Design review of a nanobody against a DRBM domain-containing protein from leotiomyceta

Target sequence: MATKSHNTWQEELAAECRKLRIPTPAFNIVSDRRGGRTAWSATVTIQGQNLAARYWYDGQYLNNAKEDVAEVACTRLRSPSIASSRPQGAQGGNGGGWGR

Starting nanobody (VHH), numbered sequentially along the chain: QVQLVESGGGSVQPGESLRLSCQASGRIDILKLLAWYRQAPGKQRELVARIDKKGGTLYGDSAWGRFTISRDNTRNTVYLQMTSLNVEDTAVYYCNGNNSDYGRTGDAESYWGRGTQVTVSS

Modelled complex:
């Protein structure tokens, strides 16, 4: 049986994706340079939505950037309101079952 | 047990700069993370920048590239250098100290200053 451990947000996200039958997403590390300074962040794409971490990190803390965006993604998946990816006023999606 | 006192707030015009200072006193040896938060009227308090004991930093998206957090361990002071200020930066700025590496435990002690007002208006 599994050894007891405290779940990271990356582990929580993987578990949420399995529960919802969504592919486990890959993390993308991004950088930004302003005023001769470089900082790092992370994004993840879930169901066609590109989600970004909240903060910009020193390069020695890339795993923290992944944890950041994993928390954002988990919060989004656990929220009933994932409507930000839909255009405003889209109401009449026609029915069409193709899923299982 | 730990006191944090902010200074340097004030009123400025858009495009100007300010430097905030936060002096720590008391049992400062327990502070592992130092941060600046801000709260504008009607908004939730948000993290602006954070610095750990090794000098590693993080920034909120609106602060990155314009603001710099730094610390002077010999003066027990943390600074927030703000440049290119705009009206959306108007808020009360709070200094925060925490005795956990990333604020994860229920045993972590968190200390707050009383805040300093920054007002950016044309």
């Amino acid at each position: 049986m599994a050894t007891k451990s405290h779940n990271t947000w990356q582990e929580e996200l993987a578990a949420e994706c399995r529960k919802l039958r969504i592919p486990t997403p890959a993390f993308n590390i991004v950088s930004d340079r302003r005023g001769g300074r470089t900082a790092w962040s992370a994004t993840v794409t879930i169901q066609g939505q590109n989600l970004a971490a909240r903060y910009w990190y020193d390069g020695q803390y890339l795993n923290n950037a992944k944890e950041d965006v994993a928390e954002v993604a988990c919060t989004r998946l656990r929220s009933p309101s994932i409507a930000s990816s839909r255009p405003q006023g889209a109401q009449g999606g026609n029915g069409g079952g193709w899923g299982r | 047990q730990v006191q944090l006192v902010e200074s340097g707030g004030g009123s400025v015009q858009p495009g100007e700069s300010l430097r905030l200072s936060c002096q720590a006193s008391g049992r400062i040896d327990i502070l592992k993370l130092l941060a600046w938060y801000r709260q504008a009227p009607g908004k939730q308090r948000e993290l602006v920048a954070r610095i750990d004991k090794k000098g590693g930093t993080l920034y909120g998206d609106s602060a990155w590239g314009r603001f710099t957090i730094s610390r002077d361990n010999t003066r027990n002071t943390v600074y927030l250098q703000m440049t290119s200020l705009n009206v959306e930066d108007t808020a009360v700025y709070y200094c925060n100290g925490n005795n956990s590496d990333y604020g994860r435990t229920g045993d972590a002690e968190s200390y707050w200053g009383r805040g300093t007002q920054v007002t950016v208006s044309s």

All structures and binding effects were computed with a model, and none was measured.

Y59R, in the binder's CDR2, likely disfavored complex formation by a large margin. In the starting design, which served as the first parent sequence, Y59 hydrogen-bonded to target R37 and paired its backbone with that of target W56. With arginine, the model could not place the binder reliably. Losing the aromatic ring and bringing a positive charge near R37 could both have contributed.

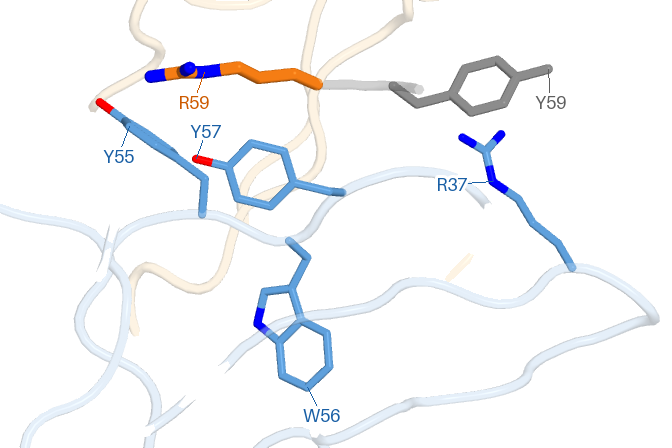
Y59R is shown with target R37, Y55, W56 and Y57, with the old side chain in gray, the new one in orange and target residues in blue. In every panel, a dashed line is a polar contact in that particular model; the description keeps to bonds found in a majority of the models.

The Y59M variant's predicted affinity sank below that of the parent sequence. Again no dependable binding mode replaced the tyrosine's bonds to target R37 and W56. Methionine is uncharged, so charge repulsion could not be the whole problem at this position. A flexible chain seemed a poor substitute for a flat, rigid ring.

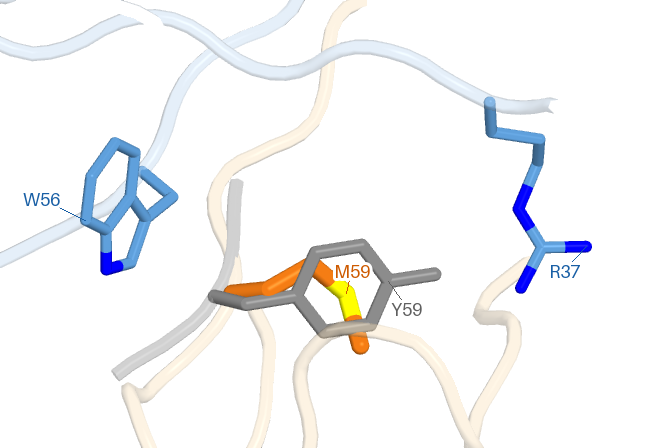
Y59M is shown with target R37 and W56.

The T57S mutant, also in CDR2, was classed as affinity-neutral in the prediction. Binder T57 had hydrogen-bonded to target D58, including a backbone-to-backbone bond, whereas serine only grazed target W56, Y57 and D58. Giving up those bonds at no evident cost suggested that they contributed little. The mutation was not carried forward.

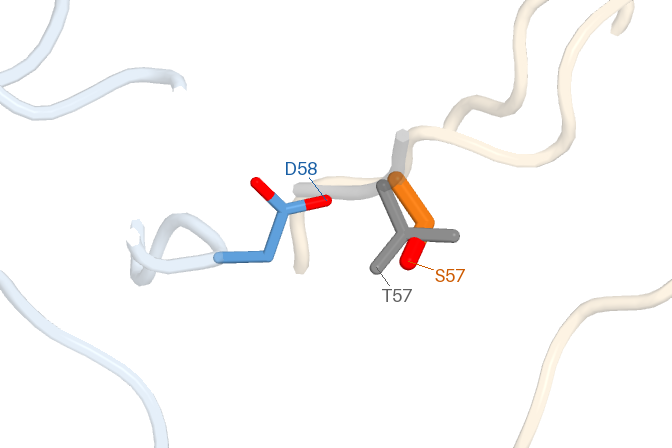
T57S is shown with target D58.

When L58P in CDR2 was introduced with Y102T and R104P in CDR3, the predicted verdict for binding was impairment. In the parent sequence, binder L58 lay against target Y55 and Y57, Y102 hydrogen-bonded to target N64, and R104 had no consistent partner. The variant had no reliable placement on the target. Two prolines could have restricted the loops, and threonine has less reach than tyrosine, but the loss could not be assigned to any one mutation.

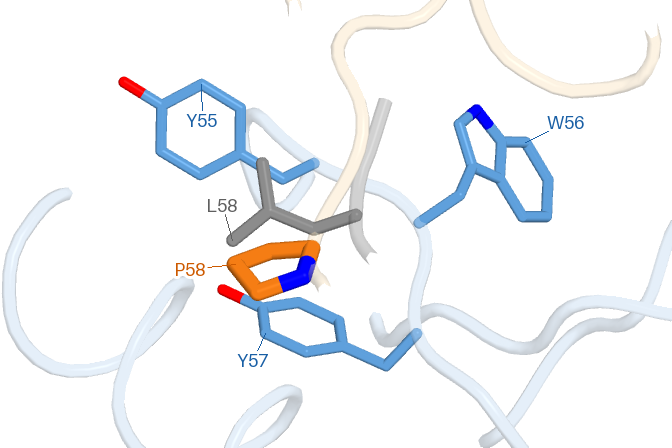
L58P is shown with target Y55, W56 and Y57.

Swapping in D52E, G56Q and L58F, all in CDR2, gave a much weaker predicted binder. Binder D52 had hydrogen-bonded to target Y61, G56 had brushed target D58, Q60 and Y61, and L58 had covered target Y55 and Y57. The model found no convincing complex afterward. All three replacements were larger, so crowding was plausible, although their effects were not separated.

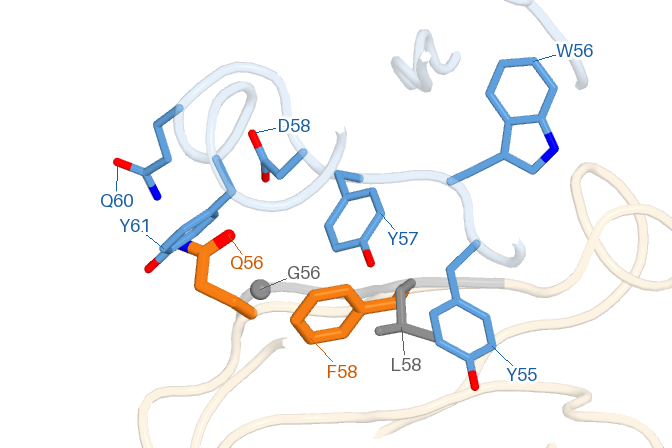
G56Q and L58F are shown with target Y55, W56, Y57, D58, Q60 and Y61.

L58W with Y59W likely disfavored complex formation. Binder W58 still rested on target Y55 and Y57. Binder W59 kept the backbone pairing with target W56 and packed against target R37, W56, Y57 and D58, but lost the tyrosine's hydrogen bond to R37. Binder G56 gained a backbone hydrogen bond to target Y61. The surface could evidently accommodate two large rings, yet the added contact brought no benefit, and the starting design remained the parent sequence.

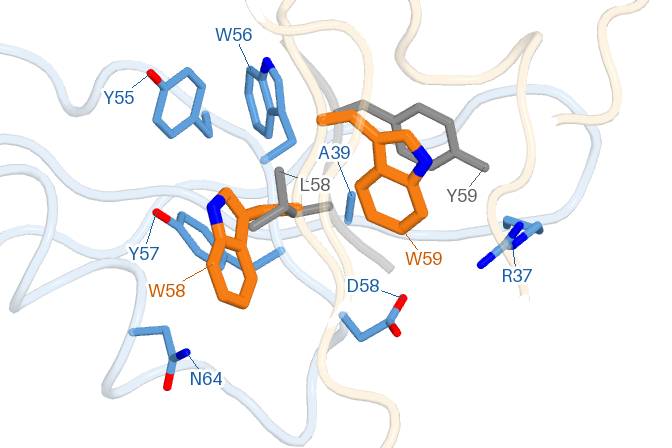
Y59W and L58W are shown with target R37, A39, Y55, W56, Y57, D58 and N64.

With K54D and L58P in CDR2 and S110D in CDR3, the variant's predicted affinity rose above that of the parent sequence. Binder K54 had only skimmed target Y61. Aspartate packed against that residue, made a backbone hydrogen bond to it and also hydrogen-bonded to target N64, as suits a short side chain that accepts hydrogen bonds. P58 kept the leucine's packing on target Y55 and Y57, while position 110 had no lasting contact before or after. The binder shifted on the target, and its framework T68 lost a hydrogen bond to target R37.

The new contacts made D54 an attractive explanation, but no variant isolated it. All three mutations were carried forward as the new parent sequence.

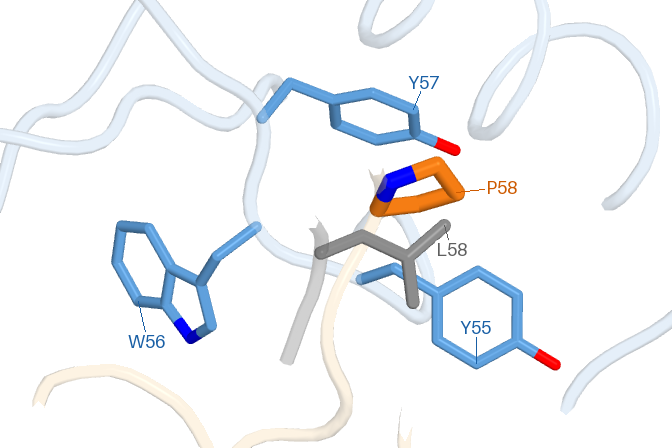
L58P is shown with target Y55, W56 and Y57.

The L33G mutant, in CDR1, was classed as affinity-reducing in the prediction. Neither leucine nor glycine held a steady contact with the target, but the hydrogen bond from binder D54 to target N64 disappeared. The effect therefore looked indirect. Leucine may have supported the neighboring binding loops in a way that glycine, with no side chain, could not.

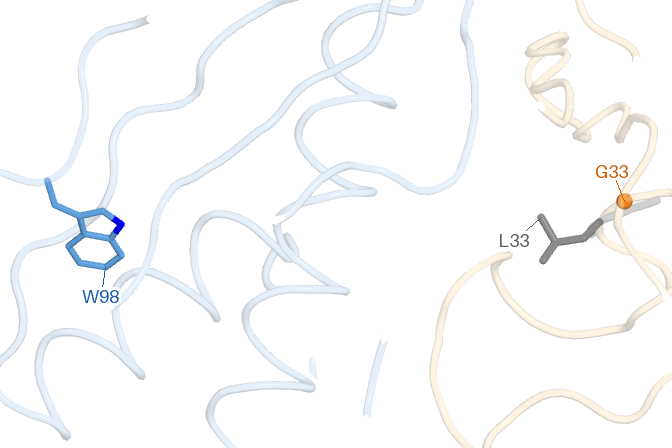
L33G is shown with target W98.

When P58I was introduced, the predicted verdict for binding was severe impairment. The proline had sat against target Y55 and Y57, and the isoleucine variant could not be positioned with confidence. Since leucine, tryptophan and proline had all packed here, hydrophobicity alone seemed insufficient. Isoleucine's branching next to the backbone may have fitted badly, or the shifted binding mode may have relied on proline's rigidity.

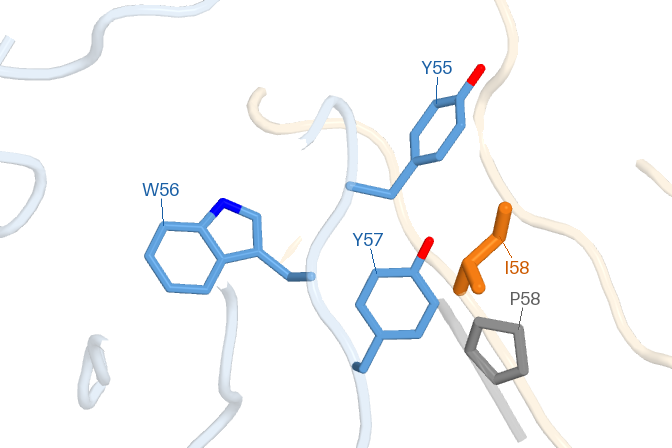
P58I is shown with target Y55, W56 and Y57.

Swapping in R50G in CDR2 with Y102F and D110E in CDR3 left a far weaker predicted binder. In this parent sequence, binder R50 lightly touched target Y55 and Y57, and neither Y102 nor D110 had a persistent target contact. No trustworthy complex emerged. Removing the arginine side chain was the most drastic chemical change, making it a suspect, but the two conservative mutations could not be cleared.

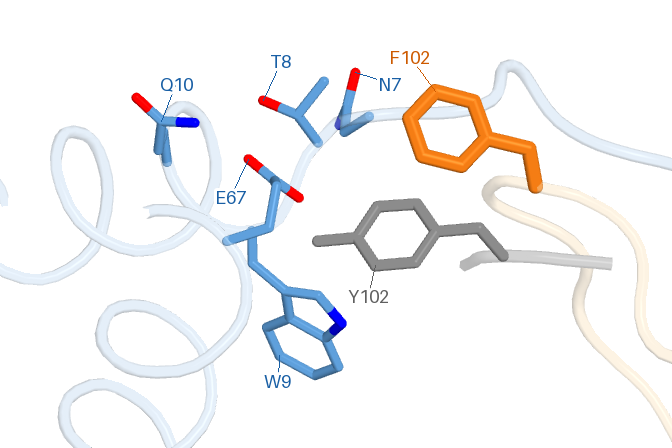
Y102F is shown with target N7, T8, W9, Q10 and E67, with the variant laid onto the earlier design's pose.

D52G likely disfavored complex formation strongly. Binder D52 had by now only a glancing contact with target N64, yet replacing it left the binding mode uncertain. That contact did not explain so large a loss. The aspartate may have helped hold the CDR2 turn that presented D54, and glycine could have loosened it.

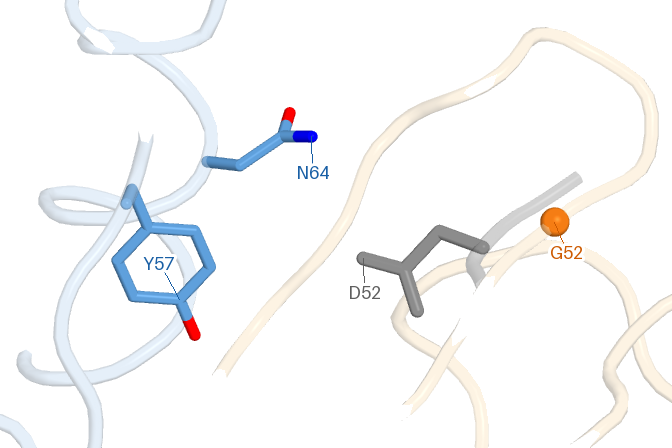
D52G is shown with target Y57 and N64, with the variant laid onto the earlier design's pose.

The R50N variant's predicted affinity fell far below that of the parent sequence. Arginine's light contact with target Y55 and Y57 gave way to a complex that the model could not settle. This single mutation showed that position 50 mattered more than its contacts implied. A long, positively charged side chain may have complemented the tyrosine rings or organized the binder's own surface, and asparagine offered neither the length nor the charge.

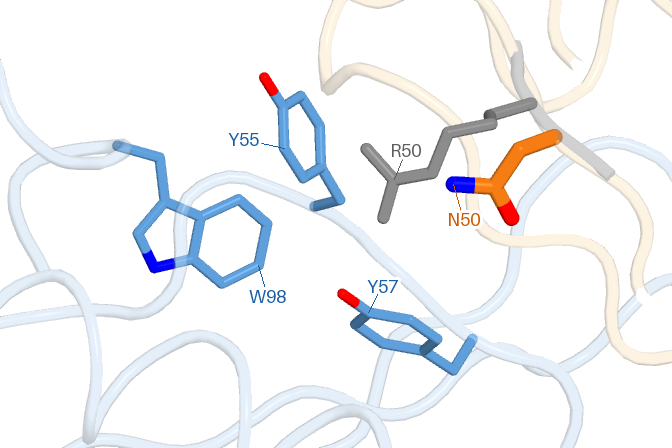
R50N is shown with target Y55, Y57 and W98.

The Y102T mutant was classed as affinity-enhancing in the prediction. Binder Y102 had no stable partner in the parent sequence, and threonine merely brushed target H6, too little to account for the gain. Replacing a bulky, unengaged ring with a small polar side chain may have let CDR3 settle more easily beside the target's N-terminal segment. This variant became the parent sequence.

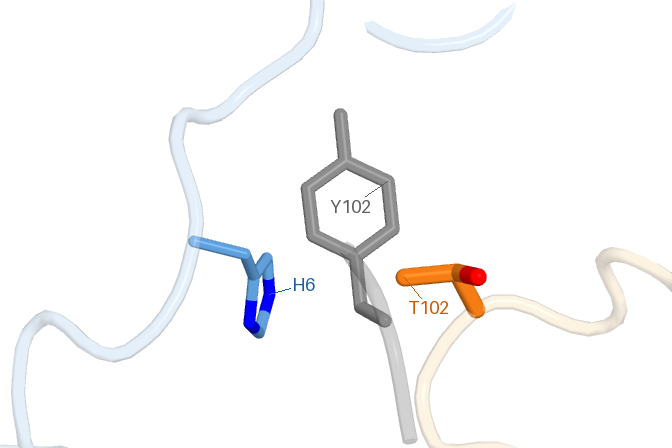
Y102T is shown with target H6, with the old binder laid onto the new pose.

When Y59I was introduced, the predicted verdict for binding was a large impairment. Binder Y59 had still paired its backbone with target W56, although it no longer hydrogen-bonded to target R37, and isoleucine yielded no credible placement. Of the replacements tried here, only tryptophan had preserved a defined complex. This suggested that an aromatic ring helped seat the backbone, with tyrosine the preferred one.

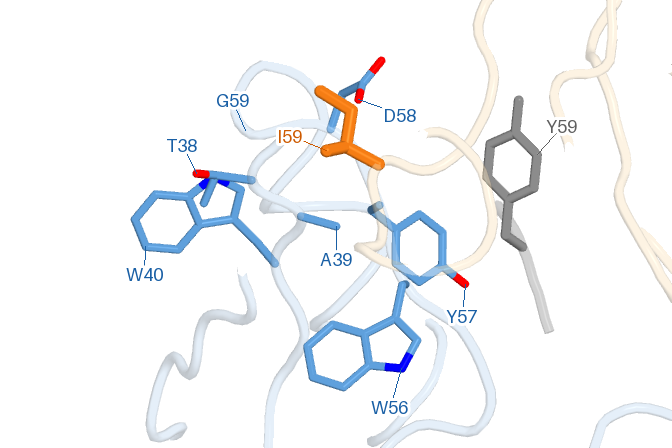
Y59I is shown with target T38, A39, W40, W56, Y57, D58 and G59, with the variant laid onto the earlier design's pose.

Swapping in G103T and R104P, both in CDR3, left predicted binding about the same as for the parent sequence. Binder G103 had no regular contact, and threonine just reached target H6 and W9. At position 104, proline packed on target W9 as arginine had. The tryptophan thus seemed to accept a compact nonpolar ring in place of a long charged chain, but the pair offered no advantage and was not retained.

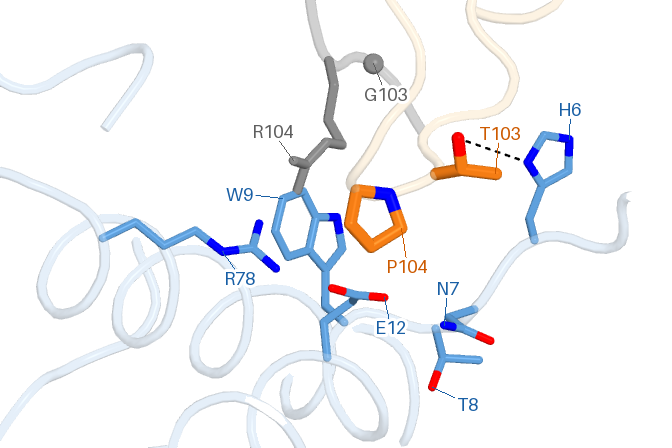
R104P and G103T are shown with target H6, N7, T8, W9, E12 and R78, with the old binder laid onto the new pose.

R104P with T105D likely favored complex formation. Where binder R104 had packed only on target W9, proline now nestled against target N7, T8, W9 and E12. Position 105 went from no steady contact to a faint one with target N7, and binder T102 gained a backbone hydrogen bond to target W9. Proline may have fixed the loop in a shape that fitted the start of this target helix. Its earlier pairing with G103T had been neutral, so the credit belonged to the combination, and both mutations entered the parent sequence.

That sequence now contained L58P, Y102T and R104P, which together had lowered predicted binding in the starting design. Their value evidently depended on the residues around them.

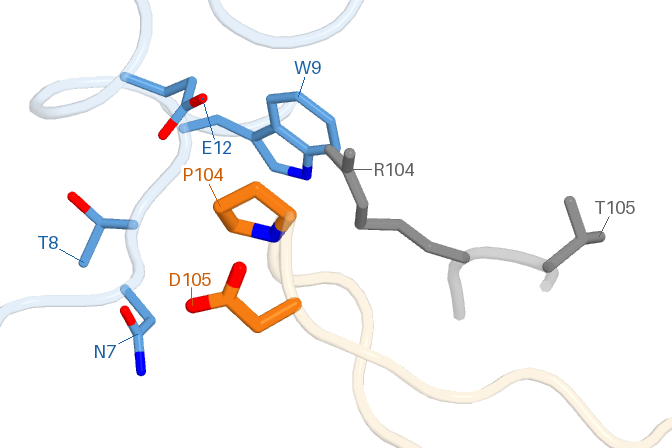
R104P and T105D are shown with target N7, T8, W9 and E12, with the old binder laid onto the new pose.

With N98S and G103T in CDR3, the variant's predicted affinity stayed about level with that of the parent sequence. Binder position 98 had no consistent target contact with either side chain, and T103 grazed target N7 and W9 just as glycine had. Position 103 appeared to have room for a small side chain without benefiting from it. Neither mutation was kept.

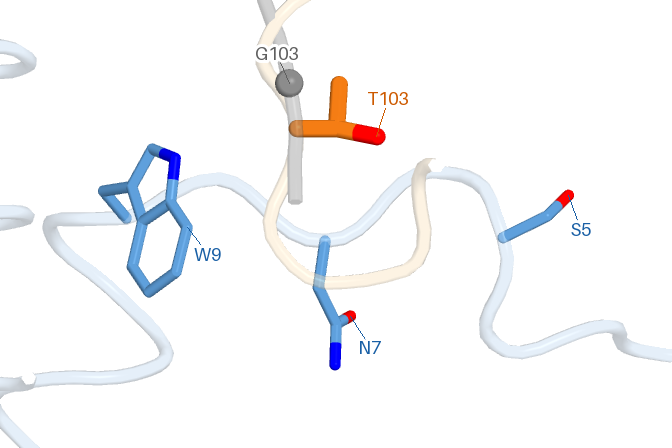
G103T is shown with target S5, N7 and W9.

The G103H mutant was classed as affinity-reducing in the prediction. Histidine packed on target H6, replacing glycine's light contacts with target N7 and W9. Since both variants carrying threonine here had been neutral, glycine did not seem essential. The larger ring may instead have disturbed the loop's fit around W9, outweighing the new contact.

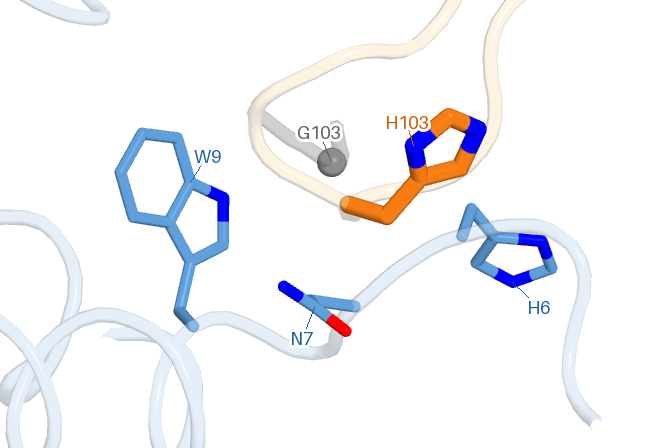
G103H is shown with target H6, N7 and W9.

When R50I and G56W were introduced in CDR2, the predicted verdict for binding was severe impairment. Binder R50 had lightly touched target Y55 and Y57, and binder G56 had skimmed target Y61. The variant had no well-defined position on the target. Loss of the arginine could have sufficed, given R50N, and a tryptophan in place of glycine could also have crowded the turn. The parent sequence stayed unchanged.

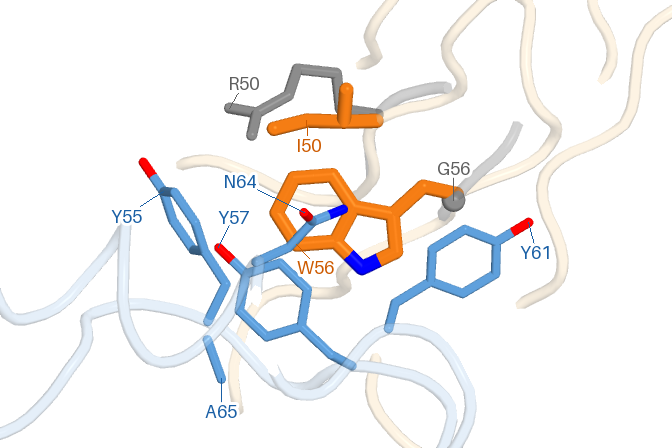
G56W and R50I are shown with target Y55, Y57, Y61, N64 and A65, with the variant laid onto the earlier design's pose.

The best design overall carried K54D, L58P, Y102T, R104P, T105D and S110D. It was predicted to bind far better than the starting design, with a confidently modelled interface.

Final sequence: QVQLVESGGGSVQPGESLRLSCQASGRIDILKLLAWYRQAPGKQRELVARIDKDGGTPYGDSAWGRFTISRDNTRNTVYLQMTSLNVEDTAVYYCNGNNSDTGPDGDAEDYWGRGTQVTVSS

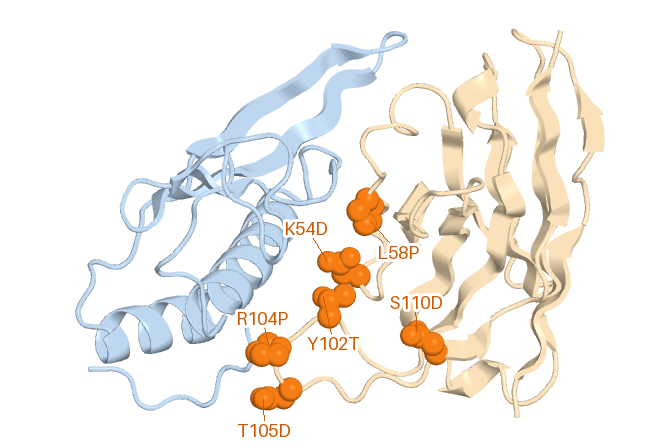
The whole final complex is shown with the target in pale blue, the binder in pale orange and the side chains that differ from the start as orange spheres.

The predictions favored a binder that used CDR2 and the nearby framework to cover the target's aromatic loop. Binder L47 and P58 supplied nonpolar packing on target Y55, with P58 also covering target Y57. Tyrosine was preferred at binder position 59, pairing its backbone with target W56, and the short, acidic D54 engaged target Y61 and N64. In the framework, binder D61 formed a salt bridge with target R34 and a hydrogen bond to target W56, while binder W64 spread over target R34, R37, T38, A39 and W56. Those framework residues were never mutated, so their importance rested on contacts alone.

Around target W9, the predictions favored a compact CDR3: threonine at 102 making a backbone hydrogen bond, glycine or threonine at 103, and proline at 104, accompanied by D105, packing on target N7, T8, W9 and E12. They disfavored replacing binder Y59, putting isoleucine at 58 or histidine at 103, and combinations that enlarged CDR2 side chains. They also favored keeping binder L33, R50 and D52, which made little or no direct contact but were each costly to replace.